# Editing a nanobody against a SUF Fe-S cluster assembly protein

The target is a bacterial protein of the SUF system, which assembles iron-sulfur clusters. Its site is made mostly of loops, with a few helical residues, and mixes acidic side chains with prolines and other hydrophobic groups.

Target sequence: MTDSPEPLEGAPLIAPSTTDHPLYDKVTEACRTVYDPEIPVNIYDLGLIYTVDISEENDVKIMMTLTAPGCPVAGDMPGWVAEAVEPLDGVKTVDVQLTWEPPWGMDMMSDEARLELGFM

Starting nanobody: QVQLQESGGGLVQAGGSLRLSCAASGSVSRRRVMTWYRQAPGKQREWVATMLTPSLIFYASSVEGRFTLSRDNAKNTVYLQMNSLKPEDTAVYYCNLYQRGEHYWGQGTQVTVSS

This is the structural model for those sequences.
Amino acid sequence: MTDSPEPLEGAPLIAPSTTDHPLYDKVTEACRTVYDPEIPVNIYDLGLIYTVDISEENDVKIMMTLTAPGCPVAGDMPGWVAEAVEPLDGVKTVDVQLTWEPPWGMDMMSDEARLELGFM
Amino acid sequence: QVQLQESGGGLVQAGGSLRLSCAASGSVSRRRVMTWYRQAPGKQREWVATMLTPSLIFYASSVEGRFTLSRDNAKNTVYLQMNSLKPEDTAVYYCNLYQRGEHYWGQGTQVTVSS
């Protein structure tokens, strides 16, 4: 039984995602290869990717957050996301930006990730 | 290839305290999630607390404010400090470790709270 929405929805400061772009699935799958140093769930299912916007010219803009502002090695994650997306066929440019609004919370994880981690 | 051993259970009077330990051995990953569950006789297993990271800890509403989860990385051990214990906390407590797509379970430790 699943009642899960998508991991990221409608945050007030985040631009809408371009989910109908041909590259969207490839970009989000690339994000699923990126992990927080301490958490055994990829950052997309963890809910750290707030938006993925891809222009008609295949310029990729990603807004993301971290689980906490003070995580010392997690600050490198925007670079890791860019490195995962840049080599994809068809991608022209990649711009990954951090935001702290809204702050990340456990409810941003996908239902599958929450079940896998043992939250009920 | 991870083994978990719970310890620290026992009999305690209501209002008392216990500290449970869950020691992990084997190939323990830096990327791990530690969870405590409990199961009373005839009841379904109940989620108690999860440490997603040492700074991101979540508790069931029934135990919040009374139980505290902590971790000693050098010993690969998670502790559940249980204060203000109630008879309804009586259960077998199970530790779970999630890493690399796999769940590992301990054998459980009995906690009995007498009134």

All structures and binding outcomes here come from computation, and none has been measured. Numbering is sequential along each chain and follows no antibody scheme. Each round edits the working design, the best nanobody so far, and the edits are kept only if they improve on it.

## The three CDRs

Round 1. What follows from T50W in CDR2 and H103R in CDR3?

Prediction: Predicted affinity is lower. In the starting design, T50 rests against target F119, and H103 hydrogen-bonds to the backbone of target E116. The variant cannot be placed reliably, so its contacts are unknown. Tryptophan may be too bulky for the space, or arginine may miss the backbone bond.

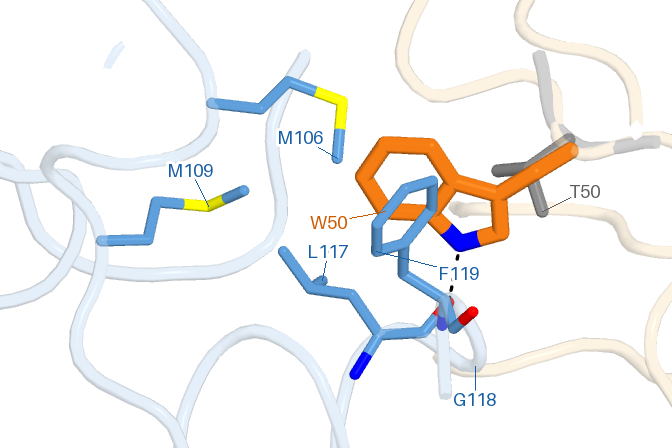
T50W, with the old side chain gray, the new one orange, and target residues including M106 and F119 blue. Here and below, any dashes link polar atoms that lie close in one sampled model; the description keeps to bonds found in a majority of the models.

Round 2. How does the nanobody fare with R31L in CDR1 and Y98H in CDR3?

Prediction: It is far inferior by the score. R31 bonds to the backbone of target D36 and lies along P37, E38, I39 and P40. Binder Y98 meets target P40, E116 and L117 and hydrogen-bonds to E116. No dependable pose emerges, but leucine has no side-chain donor and histidine has less reach than tyrosine, so either could weaken an anchor.

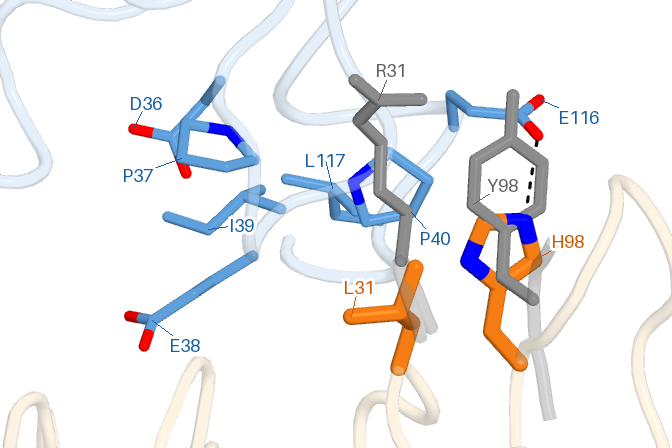
R31L and Y98H beside target D36 to P40, E116 and L117.

Round 3. What do R32F and V33F do in CDR1?

Prediction: They leave predicted affinity much lower. R32 only grazes target E38 and P40, whereas V33 sits against P40 and L117. A phenyl ring may overfill the space that valine occupies, though without a trustworthy pose neither edit can be singled out.

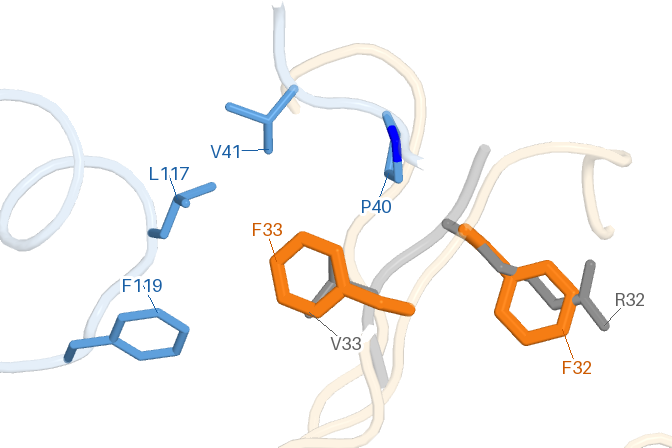
V33F and R32F near target P40, V41, L117 and F119.

Round 4. What is the effect of T50D in CDR2 with H103W in CDR3?

Prediction: The pair is far inferior by the score, and its placement is uncertain. Aspartate would put a charge beside the hydrophobic ring of target F119, where shedding water is probably costly. Tryptophan may also fail to reproduce the bond from H103 to the target's E116 backbone.

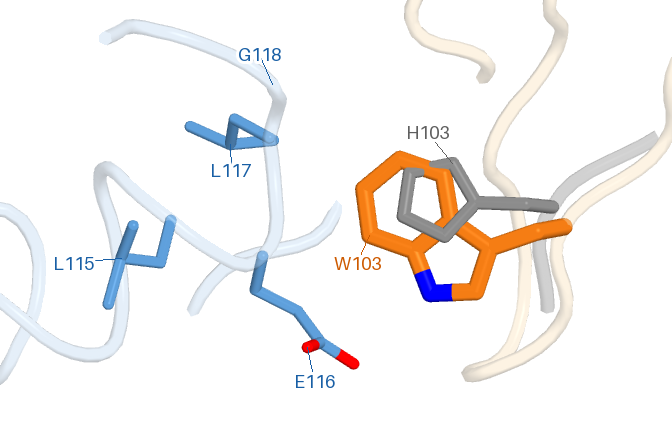
H103W laid onto the earlier pose, with target L115 to G118.

Round 5. Where do V33N in CDR1 and T50E in CDR2 lead?

Prediction: Predicted affinity is much lower. Both original residues face nonpolar target surface, V33 at P40 and L117, and T50 at F119. No firm pose is found, plausibly because an amide and a carboxylate need polar partners that these side chains cannot supply.

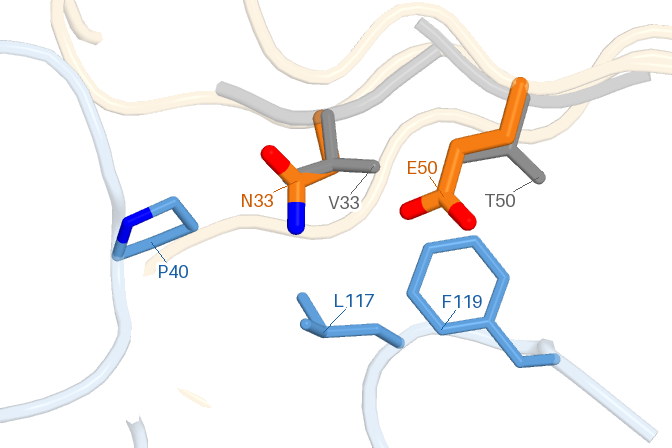
V33N and T50E laid onto the earlier pose, with target P40, L117 and F119.

Round 6. How do R30G in CDR1 and Y98H in CDR3 compare with the working design?

Prediction: The variant is far inferior by the score and has no settled pose. R30 only brushes target P37 and E38, so suspicion falls on losing Y98, which spans target P40 and the E116 helix. Glycine could also loosen CDR1, however.

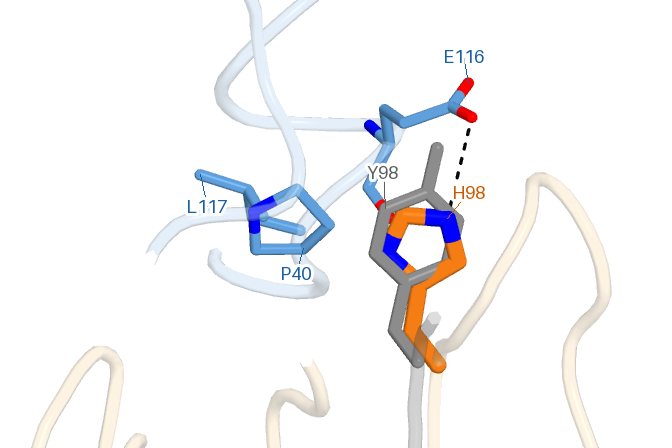
Y98H with target P40, E116 and L117.

Round 7. What happens with L52E in CDR2 and Y98L in CDR3?

Prediction: Predicted affinity is lower. L52 lies against target I39 and L117, a setting unlikely to suit a charge. Leucine at binder position 98 stays hydrophobic but cannot make tyrosine's hydrogen bond to target E116. The new contacts are unresolved, so both explanations are inferences.

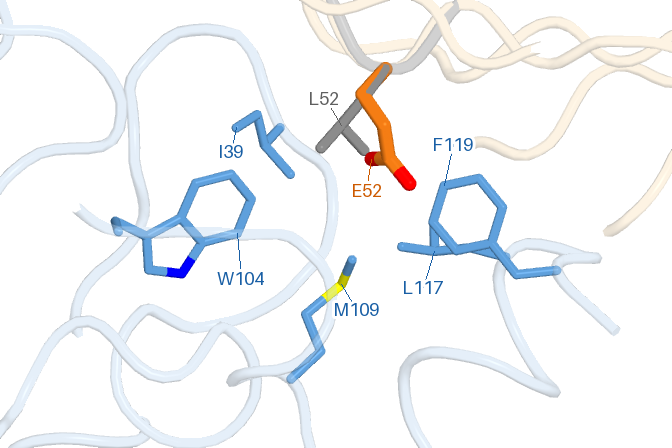
L52E laid onto the earlier pose, with target I39, W104, M109, L117 and F119.

Round 8. How does CDR1 respond to R31N and R32F?

Prediction: By the score, the result is far inferior, and it yields no reliable complex. Asparagine can donate a hydrogen bond, but it is probably too short to follow target P37 to P40 and reach the D36 backbone as R31 does. The share due to R32F, at a position with little contact, is unknown.

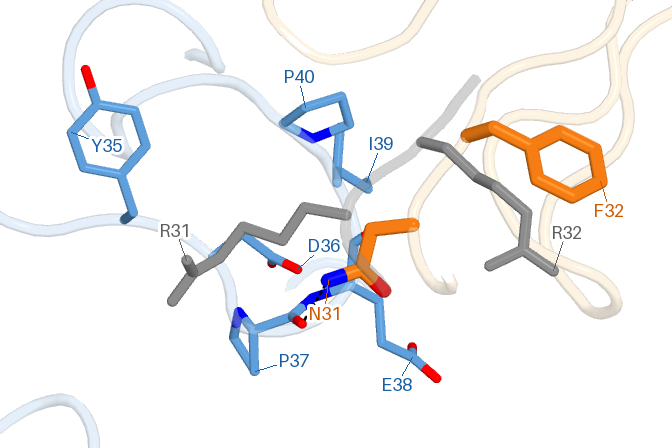
R31N and R32F beside target Y35 to P40.

Round 9. What comes of R32L in CDR1 and Y98P in CDR3?

Prediction: Much lower predicted affinity results. Proline removes both the ring that meets target P40 and L117 and the hydroxyl available to E116, and it may distort the binder's backbone. That seems a larger loss than the light contacts of R32, although the variant's pose is too uncertain to confirm it.

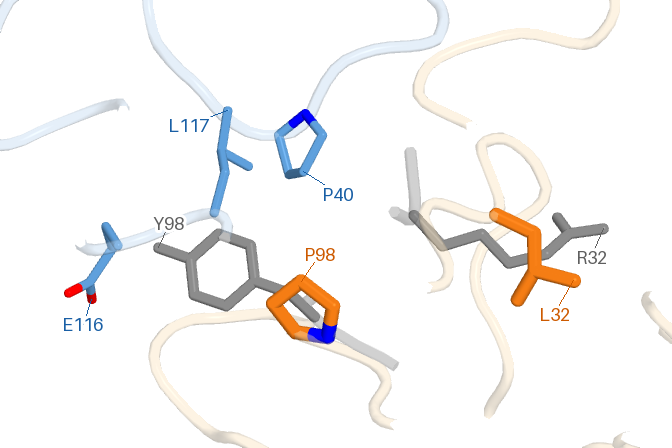
Y98P and R32L laid onto the earlier pose, with target P40, E116 and L117.

## The CDR2 flank and the other loops

Round 10. What do L56H and F58I do in CDR2?

Prediction: Together they are inferior by the score. L56 contacts target T67 and W104, while F58 leans on target M106. Histidine adds polarity, and isoleucine gives up an aromatic face of the kind that suits methionine. Either might matter, and there is no credible pose to distinguish them.

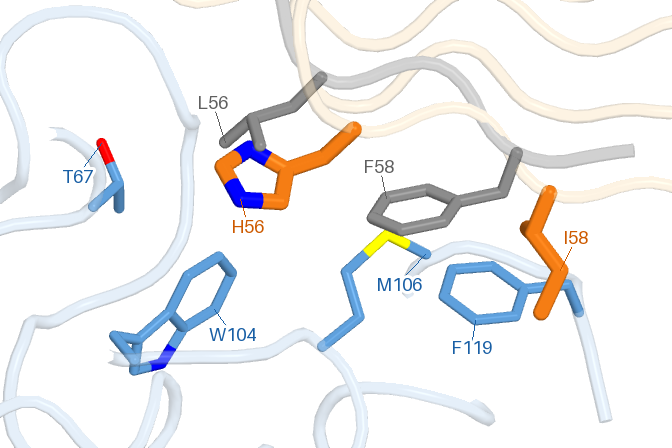
L56H and F58I near target T67, W104, M106 and F119.

Round 11. What follows from T53R in CDR2 and Y98N in CDR3?

Prediction: Predicted affinity is far lower, with no clear binding geometry. The compact T53 touches target I39, where arginine may be hard to accommodate. Asparagine at binder position 98 probably cannot span target P40, E116 and L117 as tyrosine does.

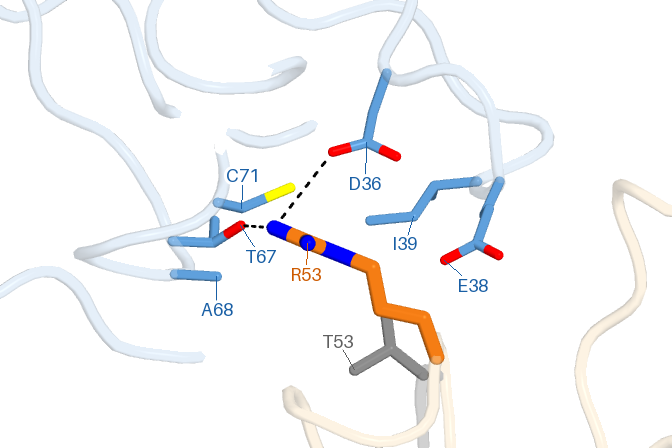
T53R among target residues including E38, I39, T67 and A68.

Round 12. How does the nanobody fare with R32G in CDR1 and H103F in CDR3?

Prediction: It is far inferior by the score, so the starting sequence remains the working design. Phenylalanine lacks the ring nitrogens with which H103 can bond to the target's E116 backbone, and glycine may make the loop beside binder R31 too flexible. The new contacts cannot be assigned.

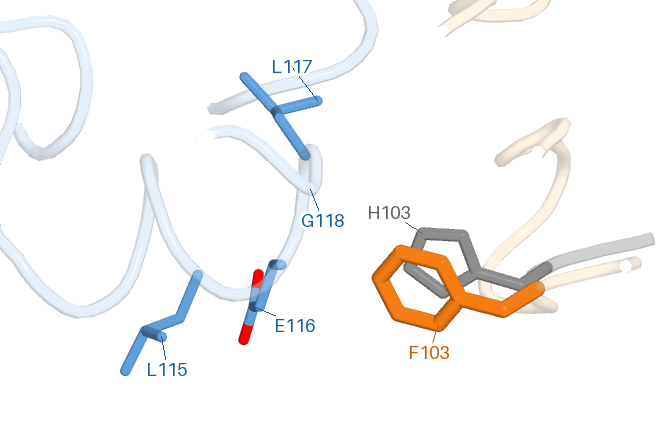
H103F with target L115 to G118.

Round 13. What is the effect of V33I in CDR1 with L56A in CDR2?

Prediction: Predicted affinity is higher, and both edits enter the working design. I33 keeps valine's contacts with target P40 and L117, and its extra carbon may fill that space better. A56 still meets target T67 but no longer reaches W104.

Other contacts shift too. Binder R32 gains a backbone-to-backbone hydrogen bond with target E38. Binder W47 and T50 trade target F119 for M106, and framework Y37 loses its bond to the target's G118 backbone. The gain could come from either edit or from this rearrangement.

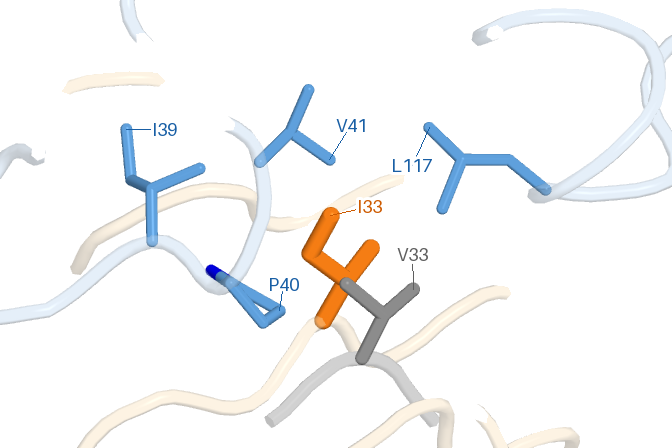
V33I with target I39, P40, V41 and L117.

## The interface rim and its neighbors

Round 14. How does CDR1 respond to R31N and R32Y?

Prediction: The variant is far inferior by the score. In the working design, R31 bonds to the backbones of target D36 and P37, and R32 pairs its own backbone with that of E38. Tyrosine could in principle keep a main-chain bond, so shortening R31 is the likelier cause, though no pose is secure enough to show it.

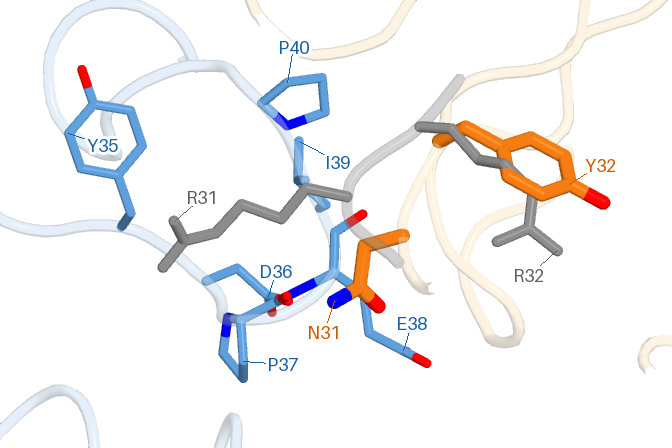
R31N and R32Y laid onto the earlier pose, with target Y35 to P40.

Round 15. Where do P54H and S55G in CDR2 lead?

Prediction: They lead to much lower predicted affinity and an undetermined pose. P54 only skims target E38, and S55 only skims A68, so the contacts do not explain the result. Removing a proline while adding a glycine may unsettle the shape of the loop.

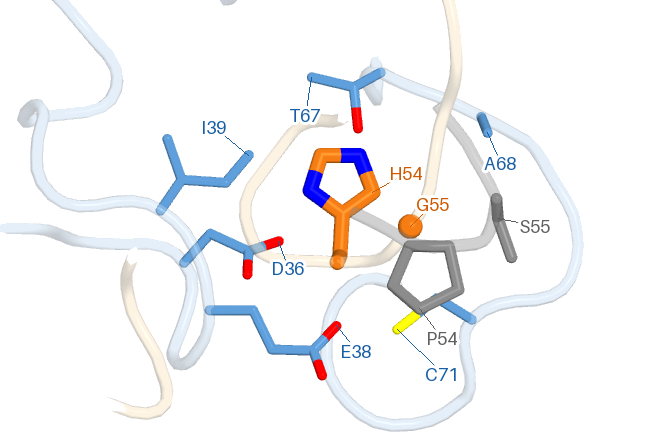
P54H and S55G laid onto the earlier pose, near target E38, I39, T67 and A68.

Round 16. What happens with S55L in CDR2 and Y98H in CDR3?

Prediction: This pair is far inferior by the score and cannot be positioned with confidence. Leucine adds bulk near target A68, while histidine may fall short of tyrosine's contacts with target P40, E116 and L117. Y98H has now accompanied a large loss with three different partners, which implicates it without isolating it.

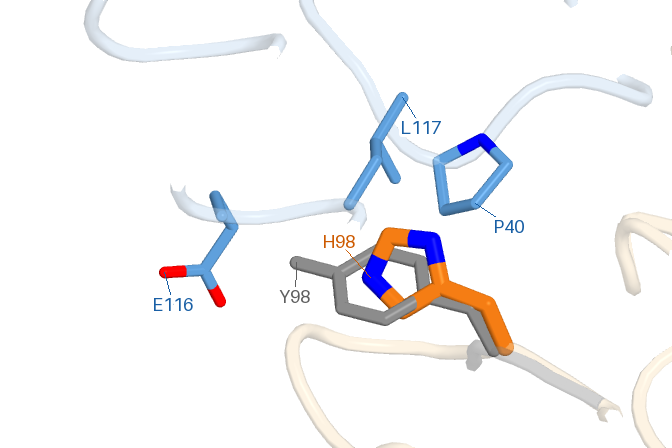
Y98H laid onto the earlier pose, with target P40, E116 and L117.

Round 17. What comes of R32Y in CDR1 and T50V in CDR2?

Prediction: The variant is superior by the score, and both edits are kept. Y32 preserves the main-chain bond with target E38. V50 touches both M106 and F119 of the target, whereas T50 reaches only M106. Valine is threonine's shape with a methyl for the hydroxyl, which plausibly suits this nonpolar patch. In the framework, W47 regains target F119, and Y37 bonds to the backbones of target L117 and G118.

Neither edit can take sole credit. Still, the tolerance of R32Y here points to R31N as the trouble in round 14.

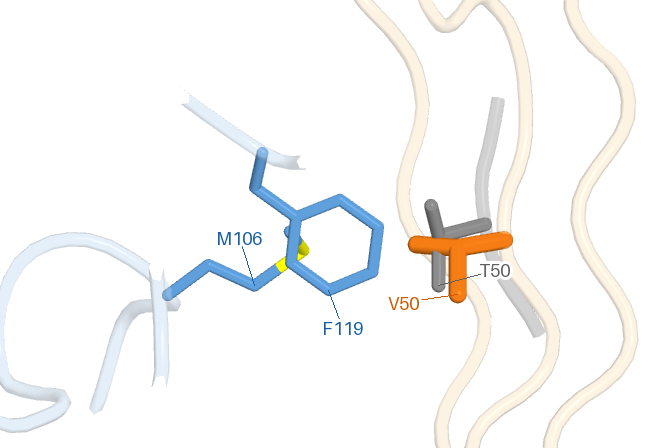
T50V with target M106 and F119.

Round 18. How do R30Q in CDR1 and G101S in CDR3 compare with the working design?

Prediction: Predicted affinity is higher, and both edits carry forward. Like the residues they replace, Q30 only brushes target P37 and E38, and S101 only brushes E116, so the contacts do not account for the gain. Serine might restrain CDR3 more than glycine does, but that is conjecture.

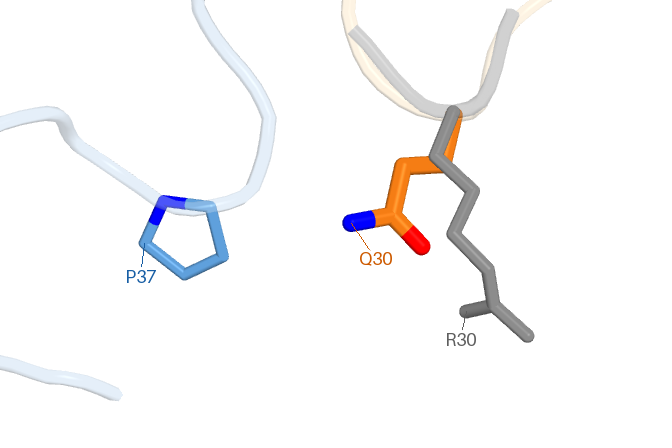
R30Q beside target P37.

## The whole interface

The best design comes from round 18 and carries R30Q, R32Y, V33I, T50V, L56A and G101S. It is far superior to the start by the score, and its interface is predicted with confidence.

Final nanobody: QVQLQESGGGLVQAGGSLRLSCAASGSVSQRYIMTWYRQAPGKQREWVAVMLTPSAIFYASSVEGRFTLSRDNAKNTVYLQMNSLKPEDTAVYYCNLYQRSEHYWGQGTQVTVSS

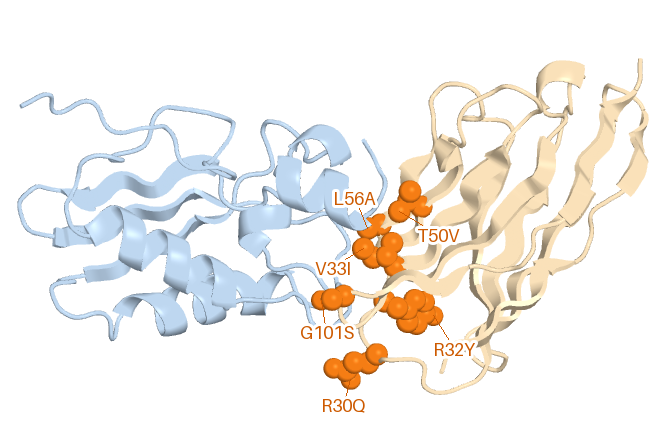
The final complex, with the target pale blue, the binder pale orange, and side chains that differ from the start as orange spheres.

The predictions favor keeping three hydrogen-bonding anchors on the binder. R31 supplies a long side chain that follows target P37 to P40 and reaches the D36 backbone. Y98 supplies a ring across target P40 and L117 and a bond to E116. H103 bonds to the target's E116 backbone and touches L117. Framework Y37 and the main chain of Y32 add further bonds, so most polar recognition is directed at the target's backbone despite the acidic side chains in the site.

Between these anchors, the predictions favor modest, branched hydrophobic residues: I33 against target P40 and L117, and V50 against M106 and F119. Binder W47, L52 and F58 extend the nonpolar surface over target W104, M106, M109 and F119, while T35 meets target F119 and T53 meets I39. Binder position 56 can be as small as alanine, and positions 30 and 32 do not need arginine.

The predictions disfavor replacing the anchors, putting large rings at binder positions 33 or 50, introducing an amide at 33 or acids at 50 or 52, and exchanging P54 and S55 for histidine and glycine. Since every edit comes with a partner, each of these preferences is an inference from pairs.